The starting design was an antibody Fv modelled against the BTB domain of human Kelch-like protein 12.

Target sequence: CDVTLRVEQKDFPAHRIVLAACSDYFCAMFTSELSEKGKPYVDIQGLTASTMEILLDFVYTETVHVTV

Starting design: VH: QITLKESGPTLVKPTQTLTLTCTFSGFSLSTDDNFVSWIRQPPGKALEWLASIMVFGMRKNNPSLKSRLTVTKDTSKNQVVLTMTNMDPVDTATYYCARAGIFDGKYVAFDIWGQGTLVTVSS VL: DIQMTQSPSSLSTSVGDRVTITCRASQDIKNRLAWYQQKPGKAPKLLIYAASTLYSGVASRFSGSGSGTDFTFTISSLQPEDVATYFCQQDRSLPFTFGQGTKLEIK

Structure prediction before any mutation:
């Protein structure tokens, strides 16, 4: 993982190339952030943590794993 | 009031590219917990989910069709556009756009549908 | 892909009767199942989500139950306006998949 999305105080480790492949928003964001330093954090507003979890489950596994 | 309406051609020749537009109102893909999806129904057959576009323009296509499908959005026009390449007579179906809500913070269900548009693929 | 199989494929019964339709998933979908009503030439209408939760504005004669792979949809007392095709949909994993439908008619 090379990026962490932060939503409602919950951290979601992810990969820039995976997010960029499915989202023009993240594609634009990561194109402007050409840093080779450590793993940056991205704060996400206007979205619930449970919604982000569902979206990432669909993107990464295509199966919802929301339990806790 | 939430509405969705499909528009586009009703007749397409084999091998052509289909472009359908879903125009919606009463909700936002940038701030609401919802999806806009394309779903088709061949005459007399089951519904088939094609693709969804979500917040931040996140999108997923049905794997069986993924190389043929492109979904984009234009937030300034409240539109979602489906492009489907290399049309074949088996793709003849009623094409719907639908809003999926996220219920109880975790369940996805299609609660608002457009009226549908029949697309016939024929020589 | 998760396959959804409904039974029966068609059903003919009388006004006032109890109607039962089943849906079976090819793998565990927990309670992640929705039921829809579709009349000829019309878009589907959501009736139930999460296996048993009634969607807003839906008549109380409609109900659902089940979990895992076996699910049941019930109309407690059939009304004339309930003539339609009913089908299930799982939201456990992509692609979202739908049952083939059960056509309900009145004798």
């Amino acid at each position: 993982c090379d990026v962490t999305l932060r939503v409602e105080q919950k951290d979601f480790p992810a990969h820039r190339i995976v997010l960029a492949a499915c989202s023009d928003y993240f594609c634009a964001m990561f194109t402007s952030e050409l840093s080779e330093k450590g793993k940056p954090y991205v704060d996400i507003q206007g979205l619930t943590a449970s919604t982000m979890e569902i979206l990432l489950d669909f993107v990464y596994t295509e199966t919802v794993h929301v339990t806790v | 009031q939430i509405t969705l309406k499909e528009s586009g051609p009703t007749l397409v020749k084999p091998t052509q590219t289909l472009t359908l537009t879903c125009t919606f109102s009463g909700f936002s893909l940038s701030t609401d917990d919802n999806f806009v999806s394309w779903i088709r129904q061949p005459p007399g057959k089951a519904l088939e989910w094609l693709a969804s576009i979500m917040v931040f323009g996140m999108r997923k296509n049905n794997p069986s069709l993924k190389s043929r499908l492109t979904v984009t959005k234009d937030t300034s026009k409240n539109q979602v556009v489906l492009t489907m390449t290399n049309m074949d007579p088996v793709d003849t179906a009623t094409y719907y756009c639908a809003r999926a809500g996220i219920f109880d913070g975790k369940y996805v269900a299609f609660d608002i549908w457009g009226q549908g548009t029949l697309v016939t693929v024929s020589s | 892909d998760i396959q959804m199989t409904q039974s029966p494929s068609s059903l003919s019964t009388s006004v006032g009767d109890r109607v039962t339709i089943t849906c079976r998933a090819s793998q565990d979908i927990k309670n992640r199942l929705a039921w829809y009503q579709q009349k000829p030439g019309k878009a589907p209408k959501l009736l139930i989500y999460a296996a048993s939760t009634l969607y807003s504005g839906v008549a109380s004669r409609f109900s659902g139950s089940g979990s895992g792979t076996d699910f049941t949809f019930t109309i407690s007392s059939l009304q004339p306006e309930d003539v339609a095709t009913y089908f299930c949909q799982q939201d456990r994993s992509l692609p979202f998949t739908f049952g083939q439908g059960t056509k309900l008619e009145i004798k």

Residues were numbered sequentially along each chain. In CDR-H2, heavy Phe56 lay against target Tyr25, Phe26, Ile44 and Leu47, while heavy Arg59 and Lys60 formed salt bridges with target Asp24 and Glu62. CDR-L3 paired with the backbone of target Glu62 and Val64 and covered target Phe58. All structures and effects on binding were computational judgments from a prediction model, not measurements.

The first design changed heavy methionine 58 to glutamine (CDR-H2) and light serine 93 to isoleucine (CDR-L3), and underperformed in silico. The methionine had rested on target Cys22, Leu55 and Val59, and the serine on target Thr63. No reliable pose emerged, but a polar amide may have suited the methionine's nonpolar site poorly.

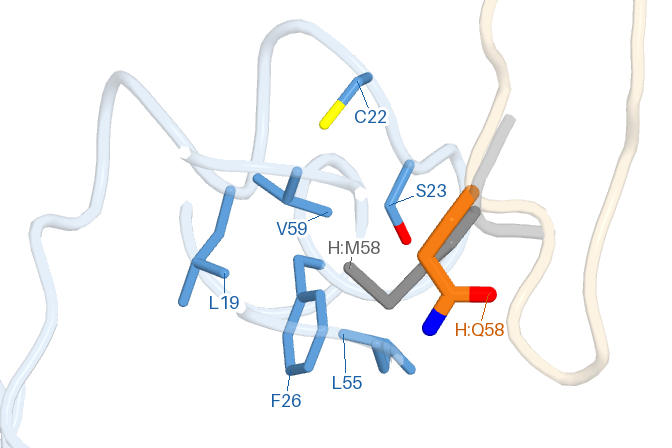
Heavy methionine 58 (gray) to glutamine (orange), with target Cys22, Leu55 and Val59 in blue. These views use one predicted model apiece and draw its polar contacts as dashes; the text counts only contacts that most of the models share.

Heavy threonine 31 to serine (CDR-H1) with light leucine 94 to histidine (CDR-L3) gave a predicted loss. The threonine had only grazed target Gly46, whereas the leucine had covered target Phe58 and Glu62, making its replacement the likelier cause. The new complex could not be modelled confidently.

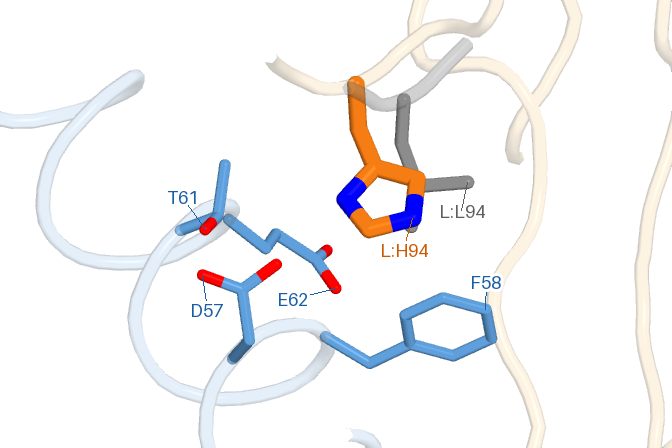
Light leucine 94 to histidine, near target Phe58 and Glu62.

Heavy aspartate 32 to alanine (CDR-H1) with heavy phenylalanine 56 to leucine outperformed the start in silico and became the working design. The leucine kept the backbone hydrogen bond to target Ser23 and the packing against target Tyr25, Phe26 and Ile44, but not Leu47. The alanine brushed target Gly46, whereas the aspartate had lacked a stable partner. An easier fit or the removed charge could have helped.

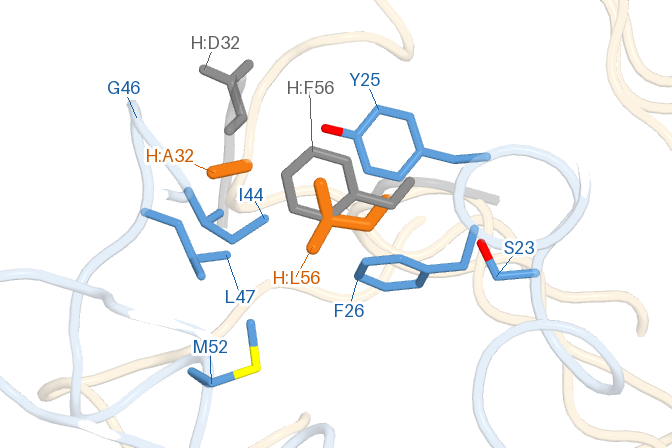
Heavy phenylalanine 56 to leucine and aspartate 32 to alanine, with target Tyr25, Phe26, Ile44 and Gly46.

In CDR-H2, heavy methionine 54 to phenylalanine with heavy glycine 57 to lysine was predicted to be deleterious. The methionine had contacted target Leu55, and the glycine had skimmed target Cys22, Ser23 and Asp24. Lysine may have lacked room there, although no dependable pose was available to show it.

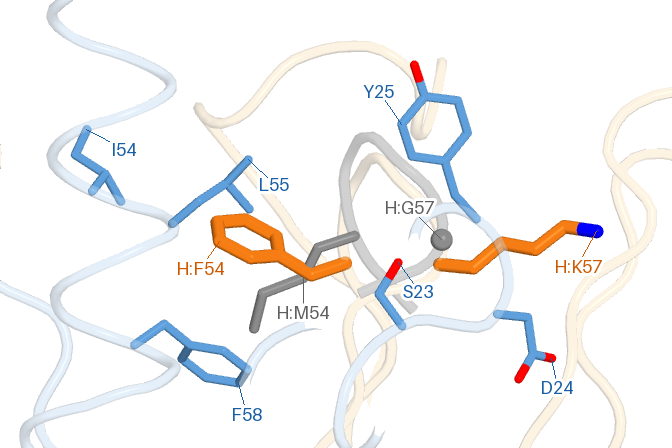
Heavy methionine 54 to phenylalanine and glycine 57 to lysine, with target Ser23, Asp24 and Leu55.

A design changing heavy isoleucine 102 to glutamine (CDR-H3) and light arginine 92 to leucine (CDR-L3) was predicted to bind worse. The glutamine stayed on target Thr51 and added hydrogen bonds to it and to target Ser50. The leucine, however, lost the arginine's packing on target Thr63 and hydrogen bonds to the target Val64 backbone, which probably mattered more.

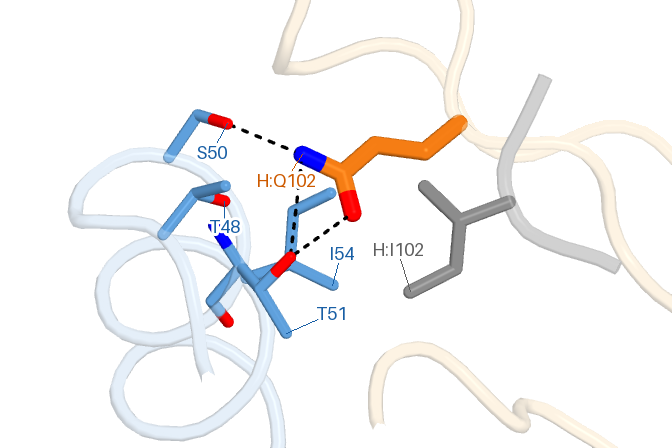
Heavy isoleucine 102 to glutamine, beside target Ser50, Thr51 and Ile54.

Heavy methionine 54 to phenylalanine with heavy tyrosine 107 to leucine (CDR-H3) was predicted to be neutral and was not kept. The new ring lay against target Leu55 and Phe58, while the leucine made only glancing contacts. Losses elsewhere, including the hydrogen bond from heavy Gly105 to target Ser50, may have offset any benefit.

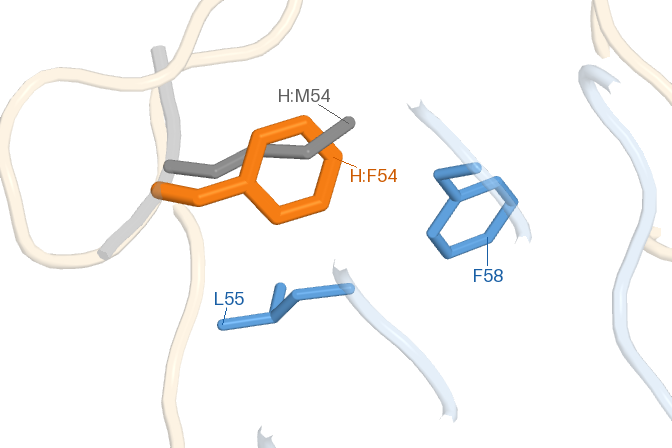
Heavy methionine 54 to phenylalanine, beside target Leu55 and Phe58.

With heavy lysine 60 changed to tyrosine and light aspartate 91 to phenylalanine (CDR-L3), the antibody underperformed in silico. The tyrosine settled against target Leu55, Phe58 and Val59 but gave up the salt bridge to target Glu62, while light position 91 remained peripheral. The added packing apparently did not make up for the charge pair.

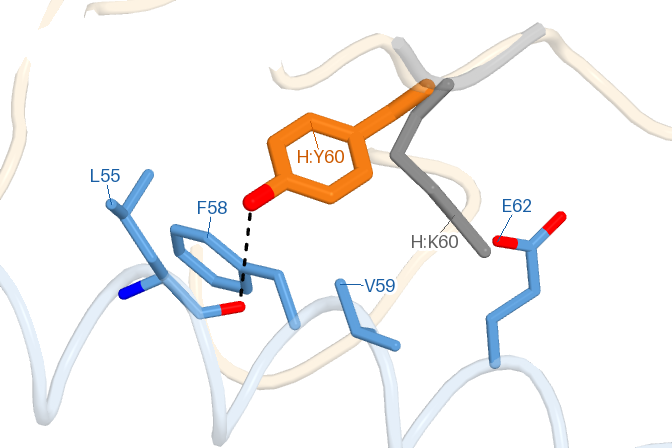
Heavy lysine 60 to tyrosine, with target Leu55, Phe58, Val59 and Glu62.

Changing heavy methionine 54 to tryptophan and light leucine 94 to phenylalanine was computed to be unfavorable. The tryptophan reached target Ile54 and the phenylalanine target Val64, but the antibody shifted and heavy Leu56 left target Phe26 and Ile44. Two added aromatic side chains around target Phe58 may have been too bulky.

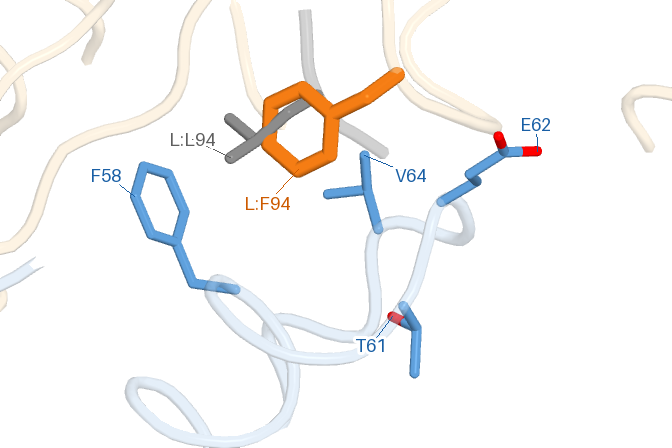
Light leucine 94 to phenylalanine, near target Phe58, Glu62 and Val64.

Light arginine 32 to phenylalanine (CDR-L1) and light leucine 94 to asparagine together produced a predicted loss. Light position 32 moved from target Val64 to His65. The asparagine kept the backbone hydrogen bond to target Glu62 but no longer covered target Phe58, plausibly because an amide is a poorer partner for that ring. The antibody also moved, and heavy Lys60 lost its salt bridge.

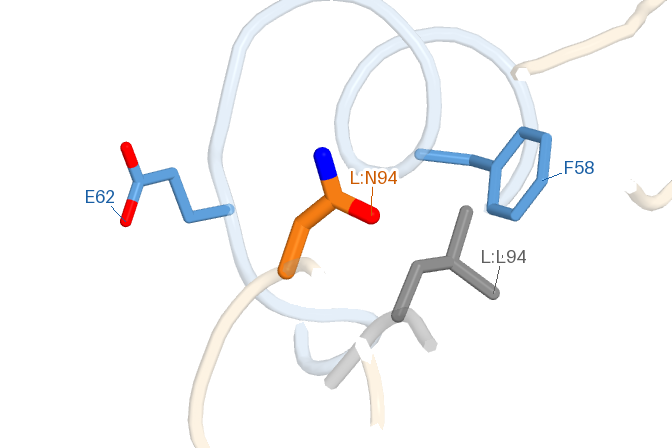
Light leucine 94 to asparagine, beside target Phe58 and Glu62.

Returning heavy leucine 56 to phenylalanine, alongside light threonine 53 to serine (CDR-L2), was predicted to be deleterious. The threonine had made no lasting contact, so the likelier cause was the exchange of the leucine against target Tyr25, Phe26 and Ile44. The modelled complex was too uncertain to confirm this.

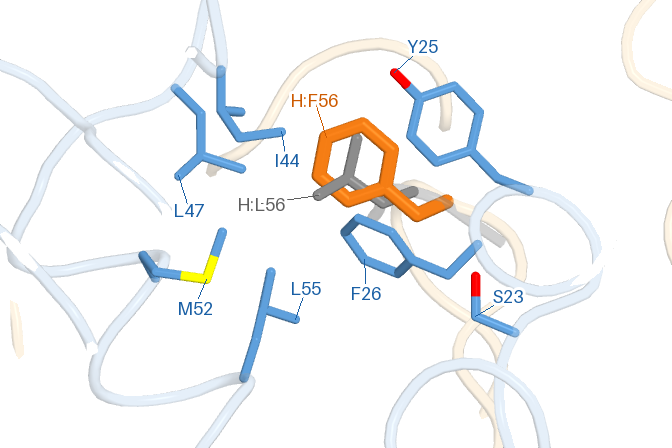
Heavy leucine 56 to phenylalanine, among target Tyr25, Phe26, Ile44 and Leu47.

Heavy alanine 32 to asparagine with heavy lysine 106 to arginine (CDR-H3) gave a predicted gain, and both replacements entered the working design. The asparagine rested on target Tyr25, which the alanine had not engaged. Where the lysine had only skirted the surface, the arginine lay along target Ile54 and hydrogen-bonded to the target Thr67 backbone, a role suited to its guanidinium group. Either replacement could have contributed.

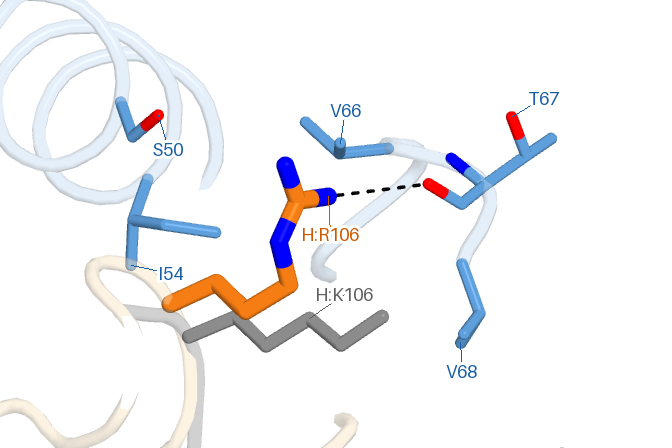
Heavy lysine 106 to arginine, with target Ile54, Val66 and Thr67.

On this new background, heavy methionine 54 to phenylalanine with heavy tyrosine 107 to leucine was tried again and was computed to be unfavorable. Heavy position 54 traded target Phe58 for Ile54, and the leucine reached target Val64. Meanwhile, heavy Arg106 lost target Ile54 and light Arg32 lost target Val64, suggesting that the new contacts displaced existing ones.

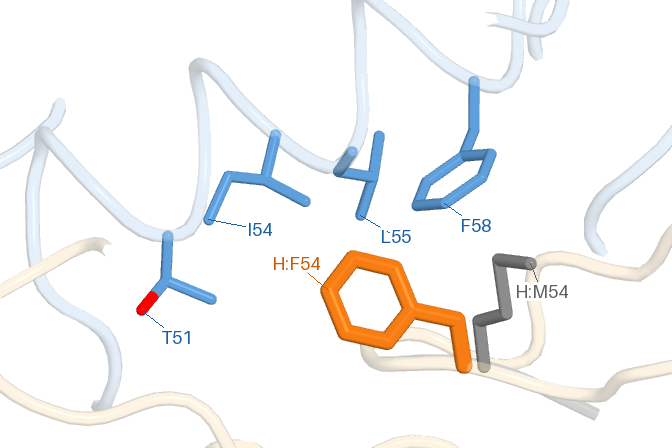
Heavy methionine 54 to phenylalanine, with target Ile54, Leu55 and Phe58.

A design carrying heavy methionine 58 to tryptophan and heavy arginine 59 to valine was predicted to bind worse. The tryptophan occupied much the same site as the methionine and added a hydrogen bond to target Ser23. The valine preserved the backbone pairing with target Cys22 but could not form the salt bridge to target Asp24, a likely cost.

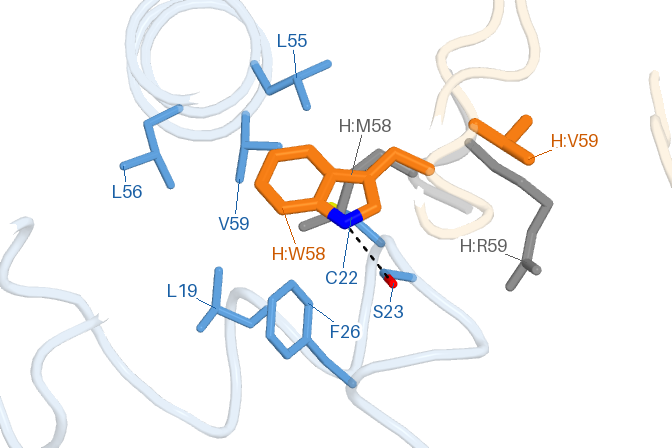
Heavy methionine 58 to tryptophan and arginine 59 to valine, with target Cys22, Ser23, Phe26 and Leu55.

Heavy asparagine 34 to valine (CDR-H1) with heavy methionine 54 to phenylalanine slightly outperformed the working design in silico, and both were carried forward. Neither residue at heavy position 34 engaged the target steadily, and the phenylalanine touched target Leu55 and Phe58 just as the methionine had. The contacts did not explain the small difference.

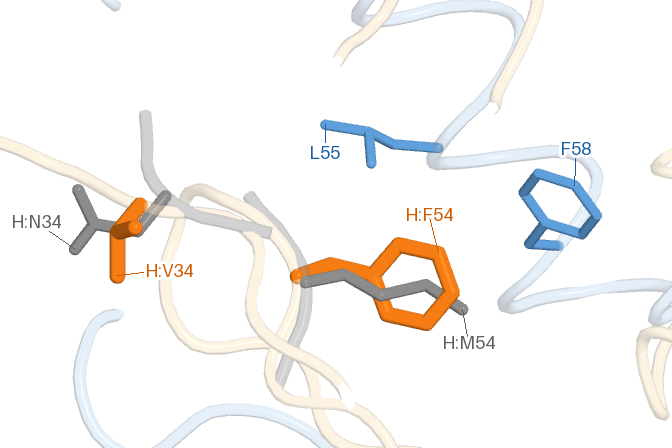
Heavy methionine 54 to phenylalanine and asparagine 34 to valine, with target Leu55 and Phe58.

For light arginine 32 to aspartate with light phenylalanine 96 to serine (CDR-L3), the prediction was a probable loss. The aspartate left target Val64 to hydrogen-bond with target His65, and the small serine gave up the ring contact with target Phe58. In the altered pose, heavy Gly105 and Arg106 also lost contacts, so the light chain may have helped position CDR-H3.

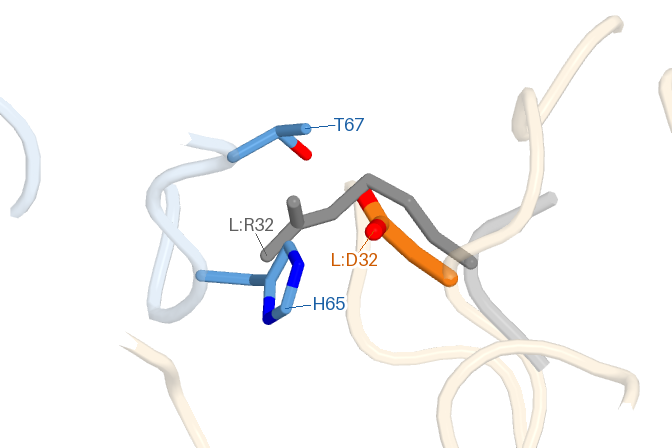
Light arginine 32 to aspartate, near target His65 and Thr67, with the earlier antibody overlaid on the new pose.

Changing heavy methionine 58 to phenylalanine and heavy tyrosine 107 to phenylalanine was predicted to be deleterious. Both rings gained neighbors, the former target Leu19 and Ser23 and the latter target Phe58 and Val64. However, heavy Leu56 withdrew from target Ile44 and Leu47, and heavy Phe54 from target Phe58. A flexible methionine may have let CDR-H2 sit better.

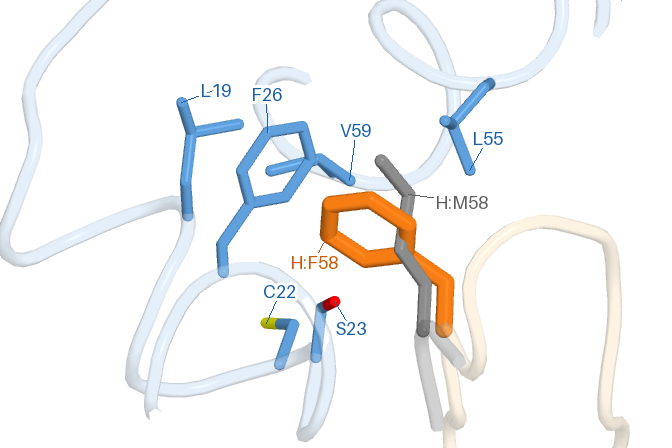
Heavy methionine 58 to phenylalanine, among target Leu19, Cys22, Phe26, Leu55 and Val59.

Reverting heavy leucine 56 to phenylalanine and heavy arginine 106 to lysine caused a large predicted loss. The phenylalanine kept the leucine's partners and added target Leu55, but the lysine exchanged target Ile54 and the Thr67 hydrogen bond for target Val66. The antibody was displaced, and heavy Gly105 lost its bond to target Ser50. Extra bulk at one site and looser anchoring at the other may both have counted.

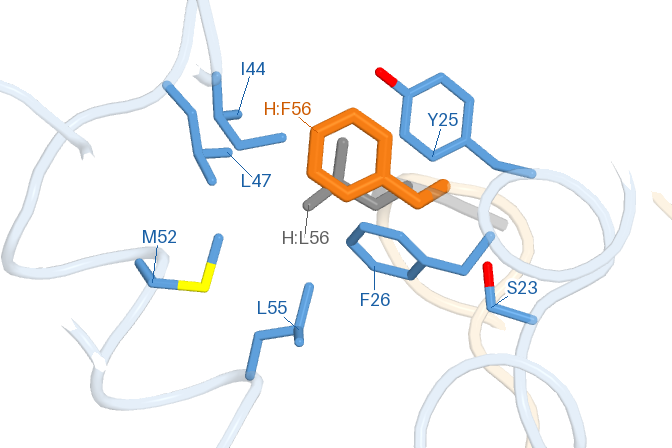
Heavy leucine 56 to phenylalanine, with target Tyr25, Phe26, Ile44, Leu47 and Leu55.

In CDR-H3, heavy aspartate 104 to leucine with heavy glycine 105 to asparagine underperformed in silico. Heavy position 104 had no stable partner before or after. The glycine backbone had hydrogen-bonded to target Ser50 and Thr51, whereas the asparagine merely brushed the surface, perhaps because a side chain prevented so close an approach.

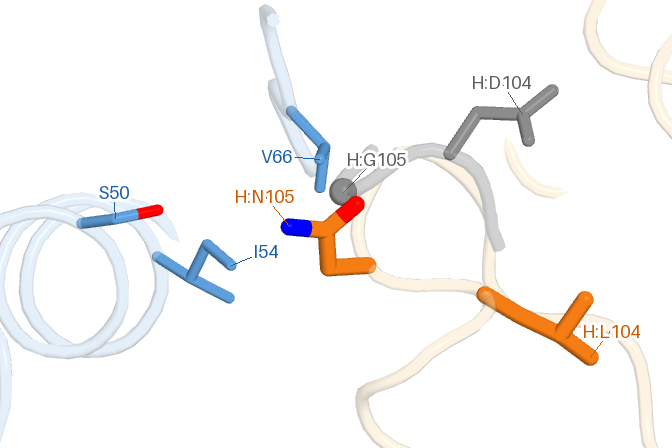
Heavy glycine 105 to asparagine and aspartate 104 to leucine, near target Ser50, Ile54 and Val66, with the earlier antibody overlaid on the new pose.

The best design overall combined heavy aspartate 32 to asparagine, asparagine 34 to valine, methionine 54 to phenylalanine, phenylalanine 56 to leucine and lysine 106 to arginine, with the light chain unchanged. It was predicted to bind far better than the start, and its interface was modelled with moderate confidence.

Final design: VH: QITLKESGPTLVKPTQTLTLTCTFSGFSLSTNDVFVSWIRQPPGKALEWLASIFVLGMRKNNPSLKSRLTVTKDTSKNQVVLTMTNMDPVDTATYYCARAGIFDGRYVAFDIWGQGTLVTVSS VL: DIQMTQSPSSLSTSVGDRVTITCRASQDIKNRLAWYQQKPGKAPKLLIYAASTLYSGVASRFSGSGSGTDFTFTISSLQPEDVATYFCQQDRSLPFTFGQGTKLEIK

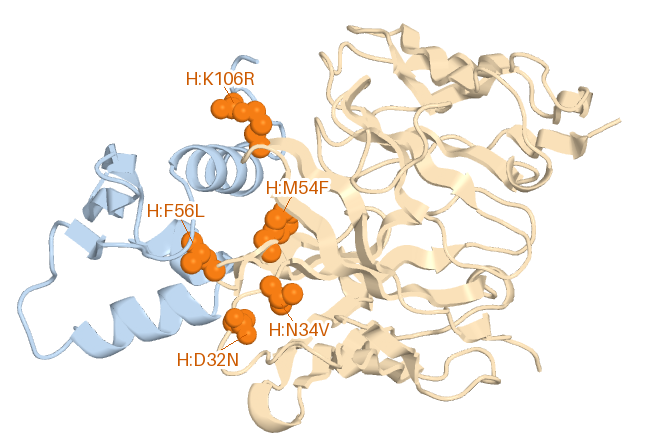
The final complex, with the target in pale blue, the antibody in pale orange and side chains that differ from the start as orange spheres.

Because replacements came in pairs, the preferences of single positions remained inferences. In CDR-H2, the predictions favored nonpolar side chains of fitting size: leucine over phenylalanine at heavy 56, against target Tyr25, Phe26, Ile44 and Leu47; methionine at heavy 58, against target Cys22, Phe26, Leu55 and Val59; and phenylalanine or methionine at heavy 54, against target Leu55 and Phe58. They also favored positive charges at heavy 59 and 60, facing target Asp24 and Glu62. In CDR-H3, they favored glycine at heavy 105, beside target Ser50 and Thr51, and arginine at heavy 106, spanning target Ile54 and Thr67. On the light chain, they favored keeping Arg32 and Arg92 at target Val64, and Leu94 and Phe96 on target Phe58. They disfavored polar residues at the nonpolar sites, loss of either salt bridge, side chains in place of heavy Gly57 or Gly105, and bulky rings that gained contacts at their neighbors' expense.